Engineer: The target is a ribosomal protein S18 acetylase RimI-like enzyme from Runella: MAHFRIATTNDIETIAHLHAASWKTTYRGMLSDDYLDNHVTADRIKVWTERIEQPAENQRIILCVDDQERAMGFVCAYGSSTDPFGTFIDNLHAAPELKGRGVGRKLMRKVYEWSLEVYHQPKLYLKVLEDNLPARGFYEKVGGTNQATLTEVMPGGSTVKACRFVWDTFEF

The starting nanobody, numbered sequentially, is: QVQLVESGGGLVQPGGRLRLSCAASGFSFSYYNMQWYRQSPGTERELVAAIGNVGGKTDYGDSVKGRFTISRDNAKTTVYLEMNSLKPEDTATYYCSASPDWFPYWGRGTQVTVSS

In silico complex, binder last:
């Protein structure tokens, strides 16, 4: 059974390792091998330590866990009442063995509910690597619109093309 | 709390040069990509230059390649933009940006005006 809860400082290493492991497999061929093989884990530990210990006022990190408190996925979002595209989903990751179990959709639903309650903001958006076709397919399936292609700089210094996906509401 | 404070903007003649600085605090600077963006009225912000957190890899917008140089000093937690051979079309508000992945933190911007 999946449970959803707000992340705490006890979750830092769990989230960092899940994020790094997801990038090592999903972003292979999109980010540099040197970064993925040699830097991503330490980099993610540092980033998630800072984000969880010194959270921004508008930050929300939601963890999905099983009955044994093992991490199944997480989402990190930044709420806004004034961003023209709405509340921003910075990270959305689910463990690979959980494909098709709706963890990603449910995490997005939790962000949407928080965004409505706290910011009165029905809009959501995120960015996804142009070459990450499985993720793009998922976002289209849950009602996202590919609004623009952007040039972005990712950790490790890679310059990539990313799609901005937008939702006017999230009903899924 | 993340803070990014730009300085060094101003009025300069075509063909002139400027050096922008962005002083950063409130995060582990060496773990973040740093970027410069610019925006003219009625347009979207555009990427001018980027410098990575690993290996110092740089990238530039096509319109500024060969004229602008981004650099960073991790000891001073500062990123720089050296702007040479300035043109009237470089006139914009220049923003410093920091990101550990997708979510950018923004500075307040500094105005650069290239005019005779």
């Amino acid at each position: 059974m999946a449970h959803f809860r707000i992340a705490t400082t006890n979750d830092i290493e769990t989230i960092a390792h899940l994020h790094a492991a997801s990038w090592k497999t999903t972003y292979r061929g999109m980010l540099s091998d040197d970064y993925l093989d040699n830097h991503v884990t330490a980099d993610r530990i540092k980033v998630w330590t800072e984000r969880i210990e010194q959270p921004a006022e508008n930050q929300r990190i939601i963890l999905c866990v099983d009955d044994q408190e093992r991490a199944m996925g997480f989402v990190c979002a930044y709420g806004s009442s004034t961003d023209p595209f709405g509340t921003f989903i910075d990270n959305l990751h689910a463990a690979p063995e959980l494909k098709g179990r709706g963890v990603g959709r449910k995490l997005m639903r939790k962000v949407y509910e928080w965004s409505l309650e706290v910011y009165h903001q029905p809009k959501l958006y995120l960015k996804v690597l142009e070459d990450n076709l499985p993720a793009r397919g998922f976002y289209e399936k849950v009602g996202g619109t590919n609004q623009a292609t952007l040039t972005e700089v990712m950790p490790g210094g890679s310059t990539v093309k990313a799609c901005r996906f937008v939702w006017d509401t999230f009903e899924f | 709390q993340v803070q990014l404070v730009e300085s060094g903007g101003g009025l300069v003649q075509p063909g002139g040069r400027l050096r922008l600085s962005c002083a950063a605090s409130g995060f582990s600077f060496s773990y973040y990509n740093m970027q410069w963006y610019r925006q003219s009225p009625g347009t979207e912000r555009e990427l001018v230059a980027a410098i990575g957190n690993v290996g110092g890899k740089t990238d530039y917008g096509d319109s500024v390649k060969g004229r602008f140089t981004i650099s960073r000093d991790n000891a001073k937690t500062t990123v720089y933009l050296e702007m040479n051979s300035l043109k009237p079309e470089d006139t914009a508000t220049y923003y410093c940006s920091a990101s550990p992945d997708w979510f950018p933190y923004w500075g307040r911007g500094t105005q650069v005006t290239v005019s005779s």

Every structure and binding outcome here is computed rather than measured.

Would Ser28Ile with Pro100Val make the binder better?

Analyst: Probably, yes. In CDR1, Ile28 keeps the backbone hydrogen bond to target Glu50, trades the side-chain bond for packing, and loses contact with target Lys46. In CDR3, Val100 meets target Arg44 and Val47 as proline does. Either substitution could explain the gain, and both enter the parent sequence.

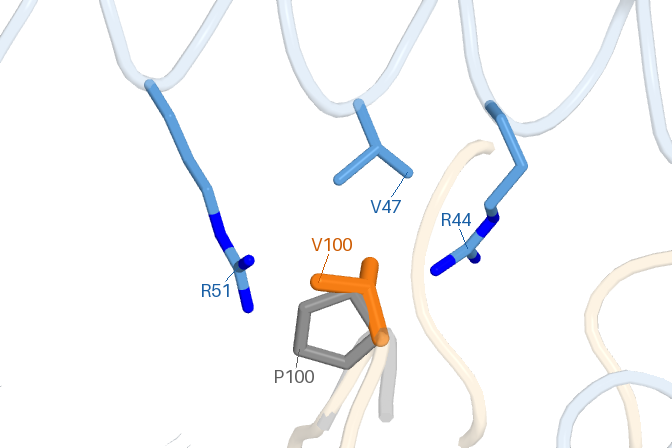
Pro100Val beside target Arg44, Val47 and Arg51, with the old side chain gray, the new one orange and target residues blue. Here and below, any dashes link polar atoms that lie close in one sampled model; the discussion ignores those that don't recur across predictions.

Engineer: Is the Tyr31Asn, Pro104Ala variant a better binder than the parent sequence?

Analyst: Yes, it is predicted to be better, and both carry forward. Asn31 still rests against target Lys46, and its amide adds a hydrogen bond to Glu50. Ala104 gives up a marginal contact with target Lys127, whose backbone now bonds to binder Trp102. These gains may outweigh the bonds lost from binder Tyr32 and Val100.

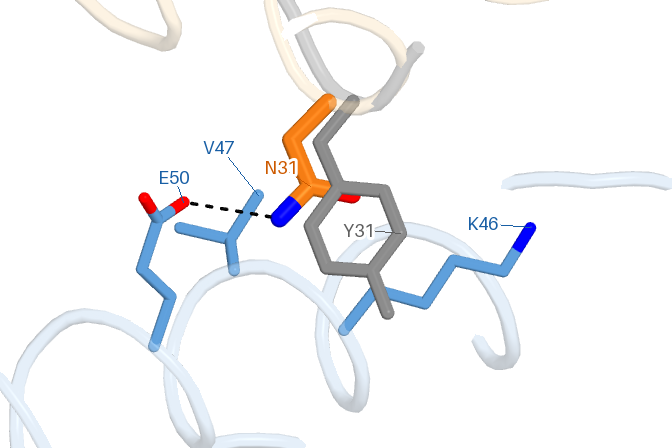
Tyr31Asn beside target Lys46, Val47 and Glu50.

Engineer: Does Asn31His with Asp101Arg raise, lower or preserve binding?

Analyst: It lowers predicted binding sharply, leaving no reliable pose. Binder Asp101 forms salt bridges with target Arg44 and Arg51, so a long, positive arginine plausibly brings repulsion and crowding. His31 may contribute too.

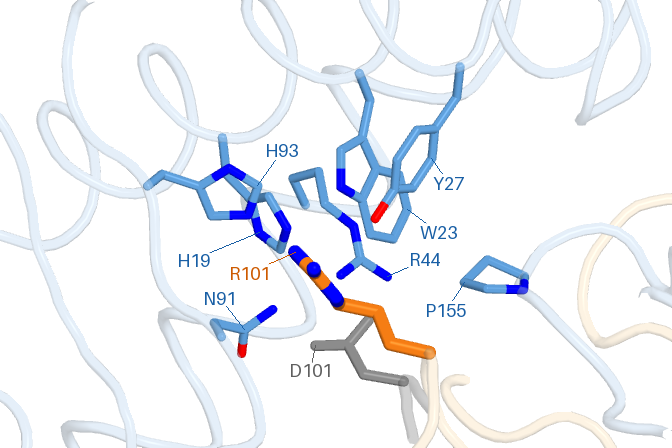
Asp101Arg overlaid on the parent pose, near target Trp23, Arg44 and Asn91.

Engineer: Would Asn31Asp with Asp101Leu improve the binder?

Analyst: Probably not; it looks far worse and cannot be placed with confidence. Leucine would put a nonpolar group between the target's arginines, while Asp31 would face the like charge of target Glu50. Either could be responsible.

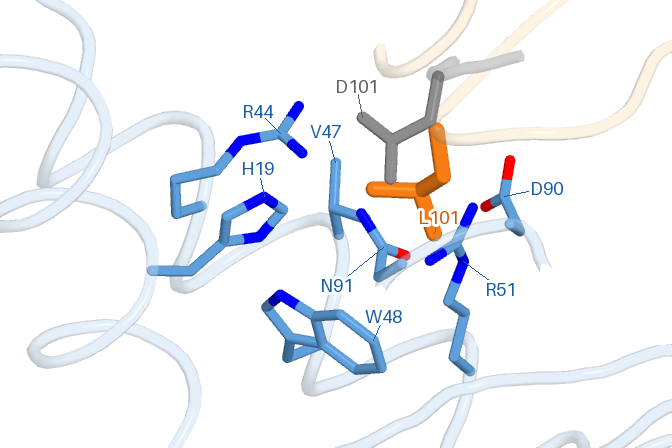
Asp101Leu overlaid on the parent pose, near target Arg44, Arg51 and Asp90.

Engineer: Is the Ile28Tyr, Asp59Ser variant better than the parent sequence?

Analyst: No, they are predicted to be on par. Tyr28 adds packing and a hydrogen bond with target Gln54, and Ser59 in CDR2 bonds to target Thr159 as aspartate does. Binder Phe103 loses contact with target Phe88, perhaps offsetting the additions. Neither substitution is kept.

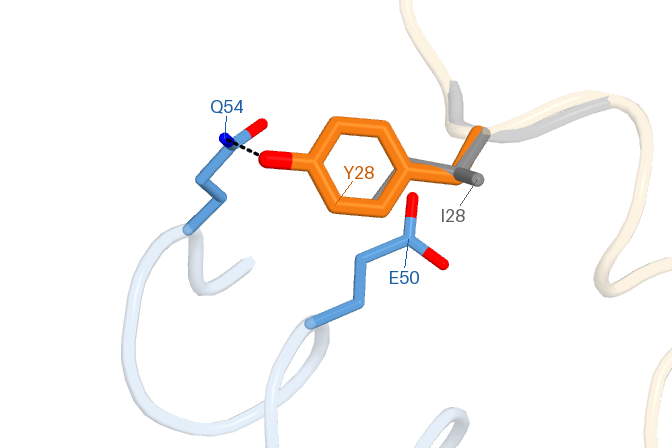
Ile28Tyr beside target Glu50 and Gln54.

Engineer: Does Val100Pro with Asp101Thr raise, lower or preserve binding?

Analyst: It preserves predicted binding, so the parent sequence stays. Thr101 loses the salt bridges but hydrogen-bonds to target Arg44 and removes a negative charge beside target Asp90. Pro100 regains a backbone bond to that arginine. A small polar residue apparently suffices at 101, at least next to proline.

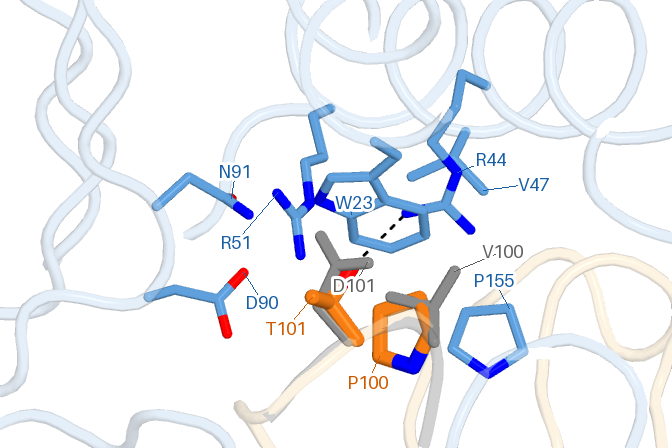
Asp101Thr and Val100Pro among target Trp23, Arg44, Val47 and Asp90.

Engineer: Would Ile28Gly with Asn33Thr make the binder better?

Analyst: Probably not; it looks unchanged. Gly28 retains only the backbone bond to target Glu50. Thr33 stays against target Val153 but loses the bond to Met154's backbone. Restored hydrogen bonds from binder Tyr32 and Val100 may compensate.

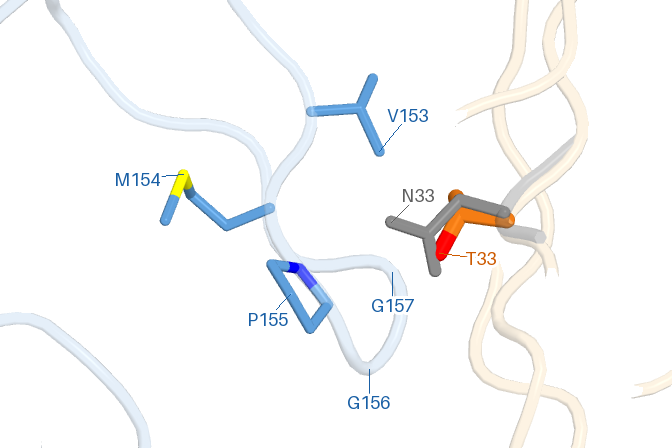
Asn33Thr beside target Val153, Met154 and Pro155.

Engineer: Does the Lys57Arg, Ser99Tyr variant bind better than the parent sequence?

Analyst: No, it is predicted to be far poorer, with no dependable pose. Binder Lys57 only grazes the target around Gly156, and binder Ser99 only grazes target Val153, so existing contacts explain little. Tyrosine may be too bulky at 99.

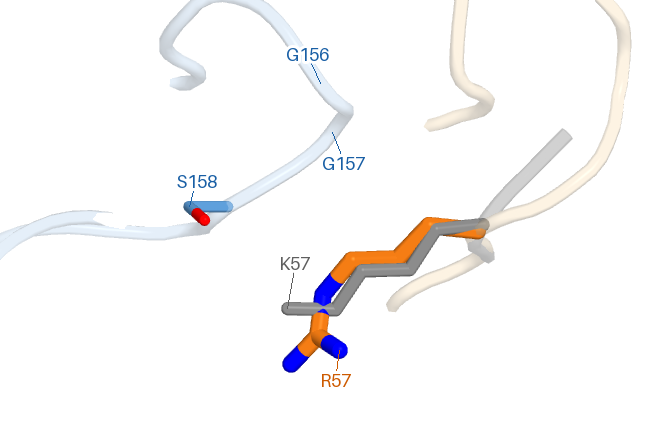
Lys57Arg overlaid on the parent pose, near target Gly156, Gly157 and Ser158.

Engineer: Does Ser99Asp with Phe103Trp raise, lower or preserve binding?

Analyst: It greatly lowers predicted binding, and the placement becomes uncertain. Binder Phe103 lies against target Tyr78 and Phe88, where a larger ring may not fit. Asp99 would also bring a charge near the target's nonpolar Val153.

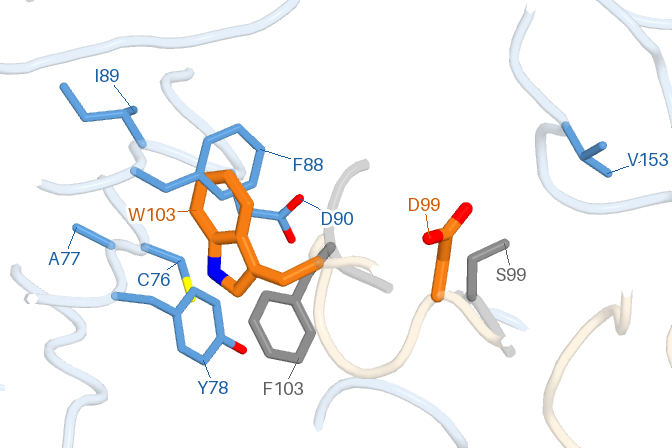
Phe103Trp and Ser99Asp overlaid on the parent pose, near target Tyr78, Phe88 and Val153.

Engineer: Would Phe27Trp with Val100Arg improve the binder?

Analyst: Probably not; it looks about the same. Trp27, like phenylalanine, hardly reaches target Glu50. Arg100 keeps the contact with target Val47 and forms a salt bridge with Glu50, but the nearby positive charge of target Arg51 may cancel the benefit.

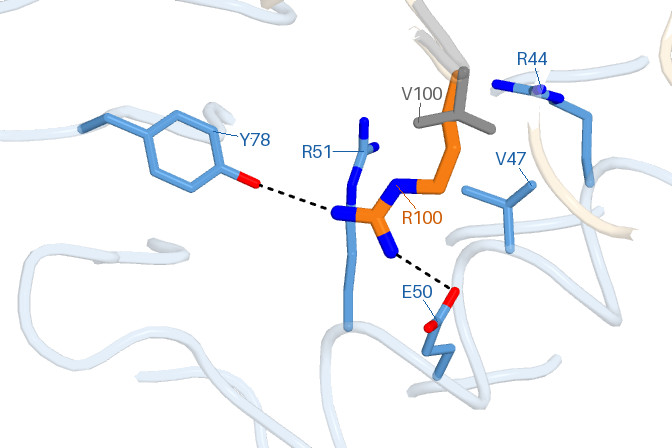
Val100Arg among target Val47, Glu50 and Arg51.

Engineer: Is the Tyr32Asp, Val100Asn variant better than the parent sequence?

Analyst: No, it is predicted to bind much more poorly, without a convincing pose. Asp32 would place a negative charge near target Glu50, which tyrosine just brushes, and Asn100 would set a polar amide against target Val47. Their effects cannot be separated.

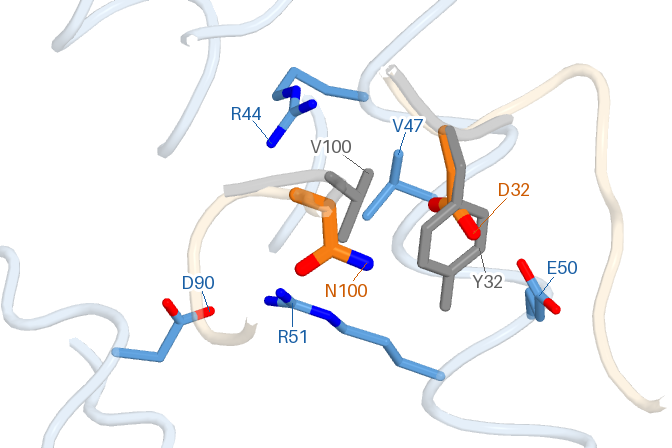
Val100Asn and Tyr32Asp overlaid on the parent pose, near target Val47 and Glu50.

Engineer: Does Asn33His with Ser99Val raise, lower or preserve binding?

Analyst: It lowers predicted binding severely, and no trustworthy pose emerges. Histidine could disrupt binder Asn33's bond to the backbone of target Met154. Alternatively, branched valine may not fit at 99, consistent with the other replacements of that serine.

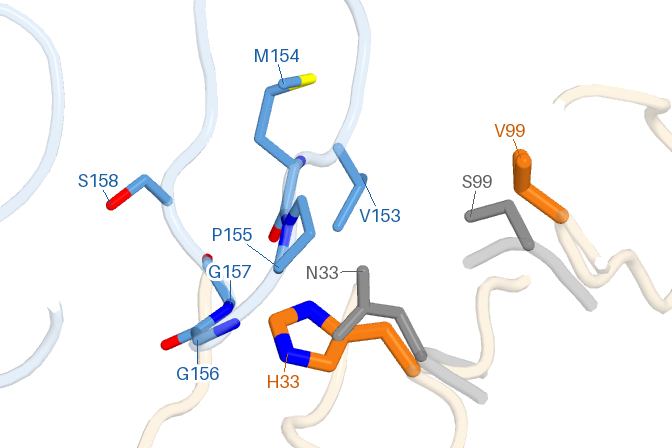
Asn33His and Ser99Val overlaid on the parent pose, near target Val153 and Met154.

Engineer: Would Phe27Tyr with Ile28Leu make the binder better?

Analyst: Probably not; it looks worse. Tyr27 reaches target Gln54, but Leu28, while still touching target Glu50, loses the backbone bond that serine, isoleucine, tyrosine and glycine all make. That loss may matter, even though binder Tyr32 regains its bond to the same glutamate.

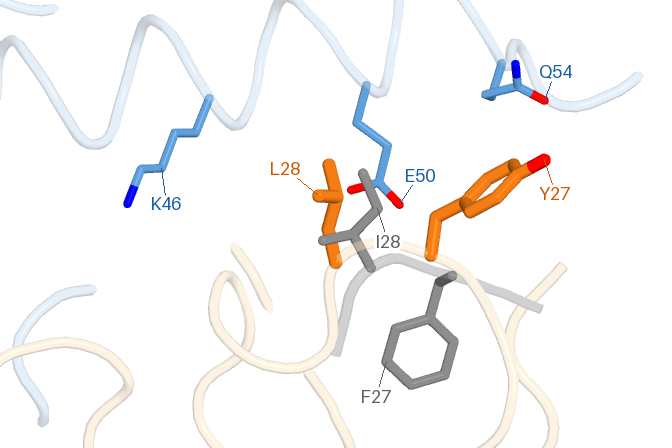
Ile28Leu and Phe27Tyr beside target Lys46, Glu50 and Gln54.

Engineer: Is the Phe27Leu, Tyr32Phe variant better than the parent sequence?

Analyst: No, it is predicted to be poorer. Leu27 remains at the fringe of target Glu50, while Phe32 settles against it more fully than tyrosine. The contacts do not explain the decline.

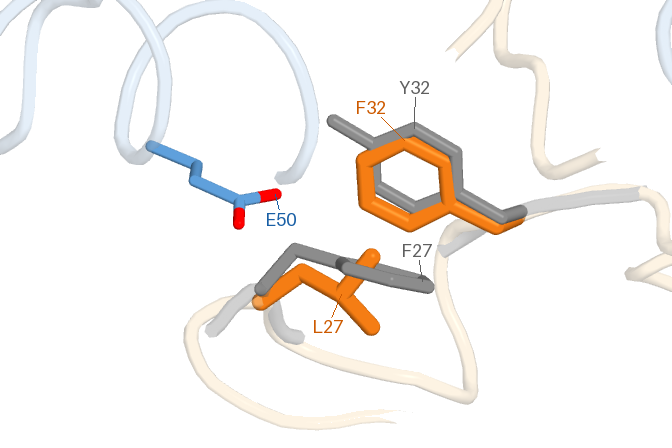
Tyr32Phe and Phe27Leu beside target Glu50.

Engineer: Does Asn53Arg with Val54Ile raise, lower or preserve binding?

Analyst: It lowers predicted binding. In CDR2, Arg53 exchanges hydrogen bonds to target Asp43 and the Gly156 backbone for a salt bridge with Asp43, close to the target's positive Arg44. Ile54 loses valine's packing against target His39 and Asp43. Repulsion, lost packing or both may be the cause.

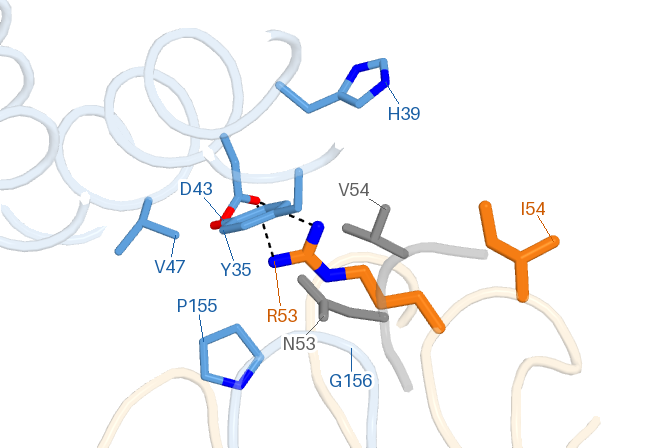
Asn53Arg and Val54Ile near target His39, Asp43 and Gly156.

Engineer: Would Asn53Ser with Phe103Leu improve the binder?

Analyst: Probably, yes, and both are kept. Ser53 gives up asparagine's hydrogen bonds and only skims target Pro155 and Gly156. Leu103 retains the packing against target Tyr78 and Phe88 and the backbone bond to Asp90. Smaller side chains may fit more easily, but the contacts offer no clear explanation.

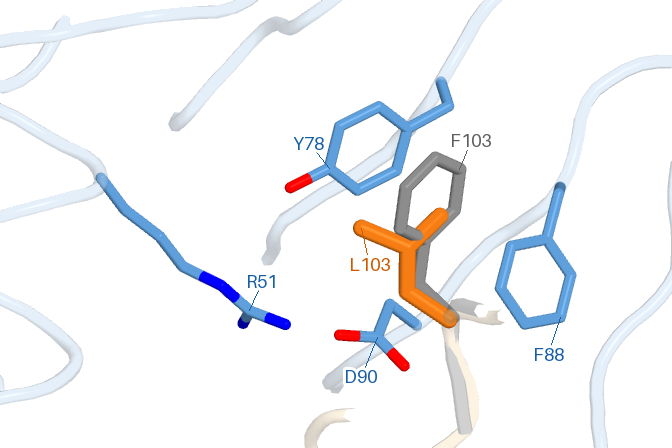
Phe103Leu beside target Tyr78, Phe88 and Asp90.

Engineer: Which design is best overall?

Analyst: The one combining Ser28Ile, Tyr31Asn, Asn53Ser, Pro100Val, Phe103Leu and Pro104Ala. It has a confidently modelled interface and is predicted to bind far better than the start: QVQLVESGGGLVQPGGRLRLSCAASGFIFSNYNMQWYRQSPGTERELVAAIGSVGGKTDYGDSVKGRFTISRDNAKTTVYLEMNSLKPEDTATYYCSASVDWLAYWGRGTQVTVSS

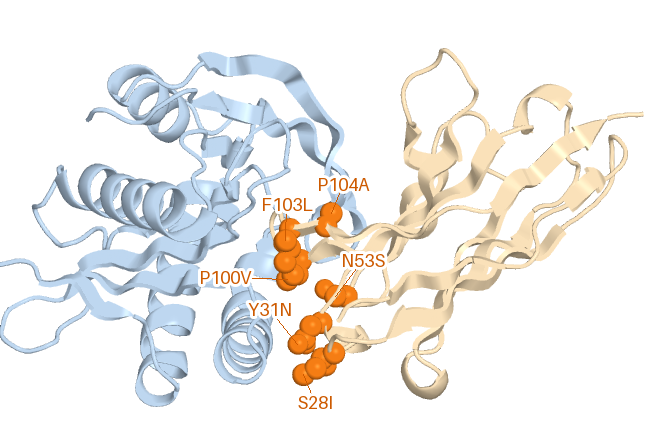
The final complex, with the target pale blue, the binder pale orange and side chains that differ from the start as orange spheres.

Engineer: What does this target want from a binder?

Analyst: The predictions favor an interface centered on CDR3. Binder Trp102, never substituted, nestles among target Phe88, Lys127, Leu129 and Met154. Beside it, leucine or phenylalanine at 103 suits target Tyr78 and Phe88. Position 101 suits a short polar side chain that bonds to target Arg44, while 100 accepts valine, proline or arginine against target Val47.

Around that core, they favor hydrogen bonds to target Glu50 from binder Asn31 and the backbone at 28, with binder Asn33 against target Val153 and binder Val54 against target His39.

They also favor leaving binder Phe27 and Ser99 alone, and avoiding arginine or leucine at 101, tryptophan at 103, arginine at 53, and aspartate at 31 or 32. Since the substitutions come in pairs, each single-position preference remains an inference.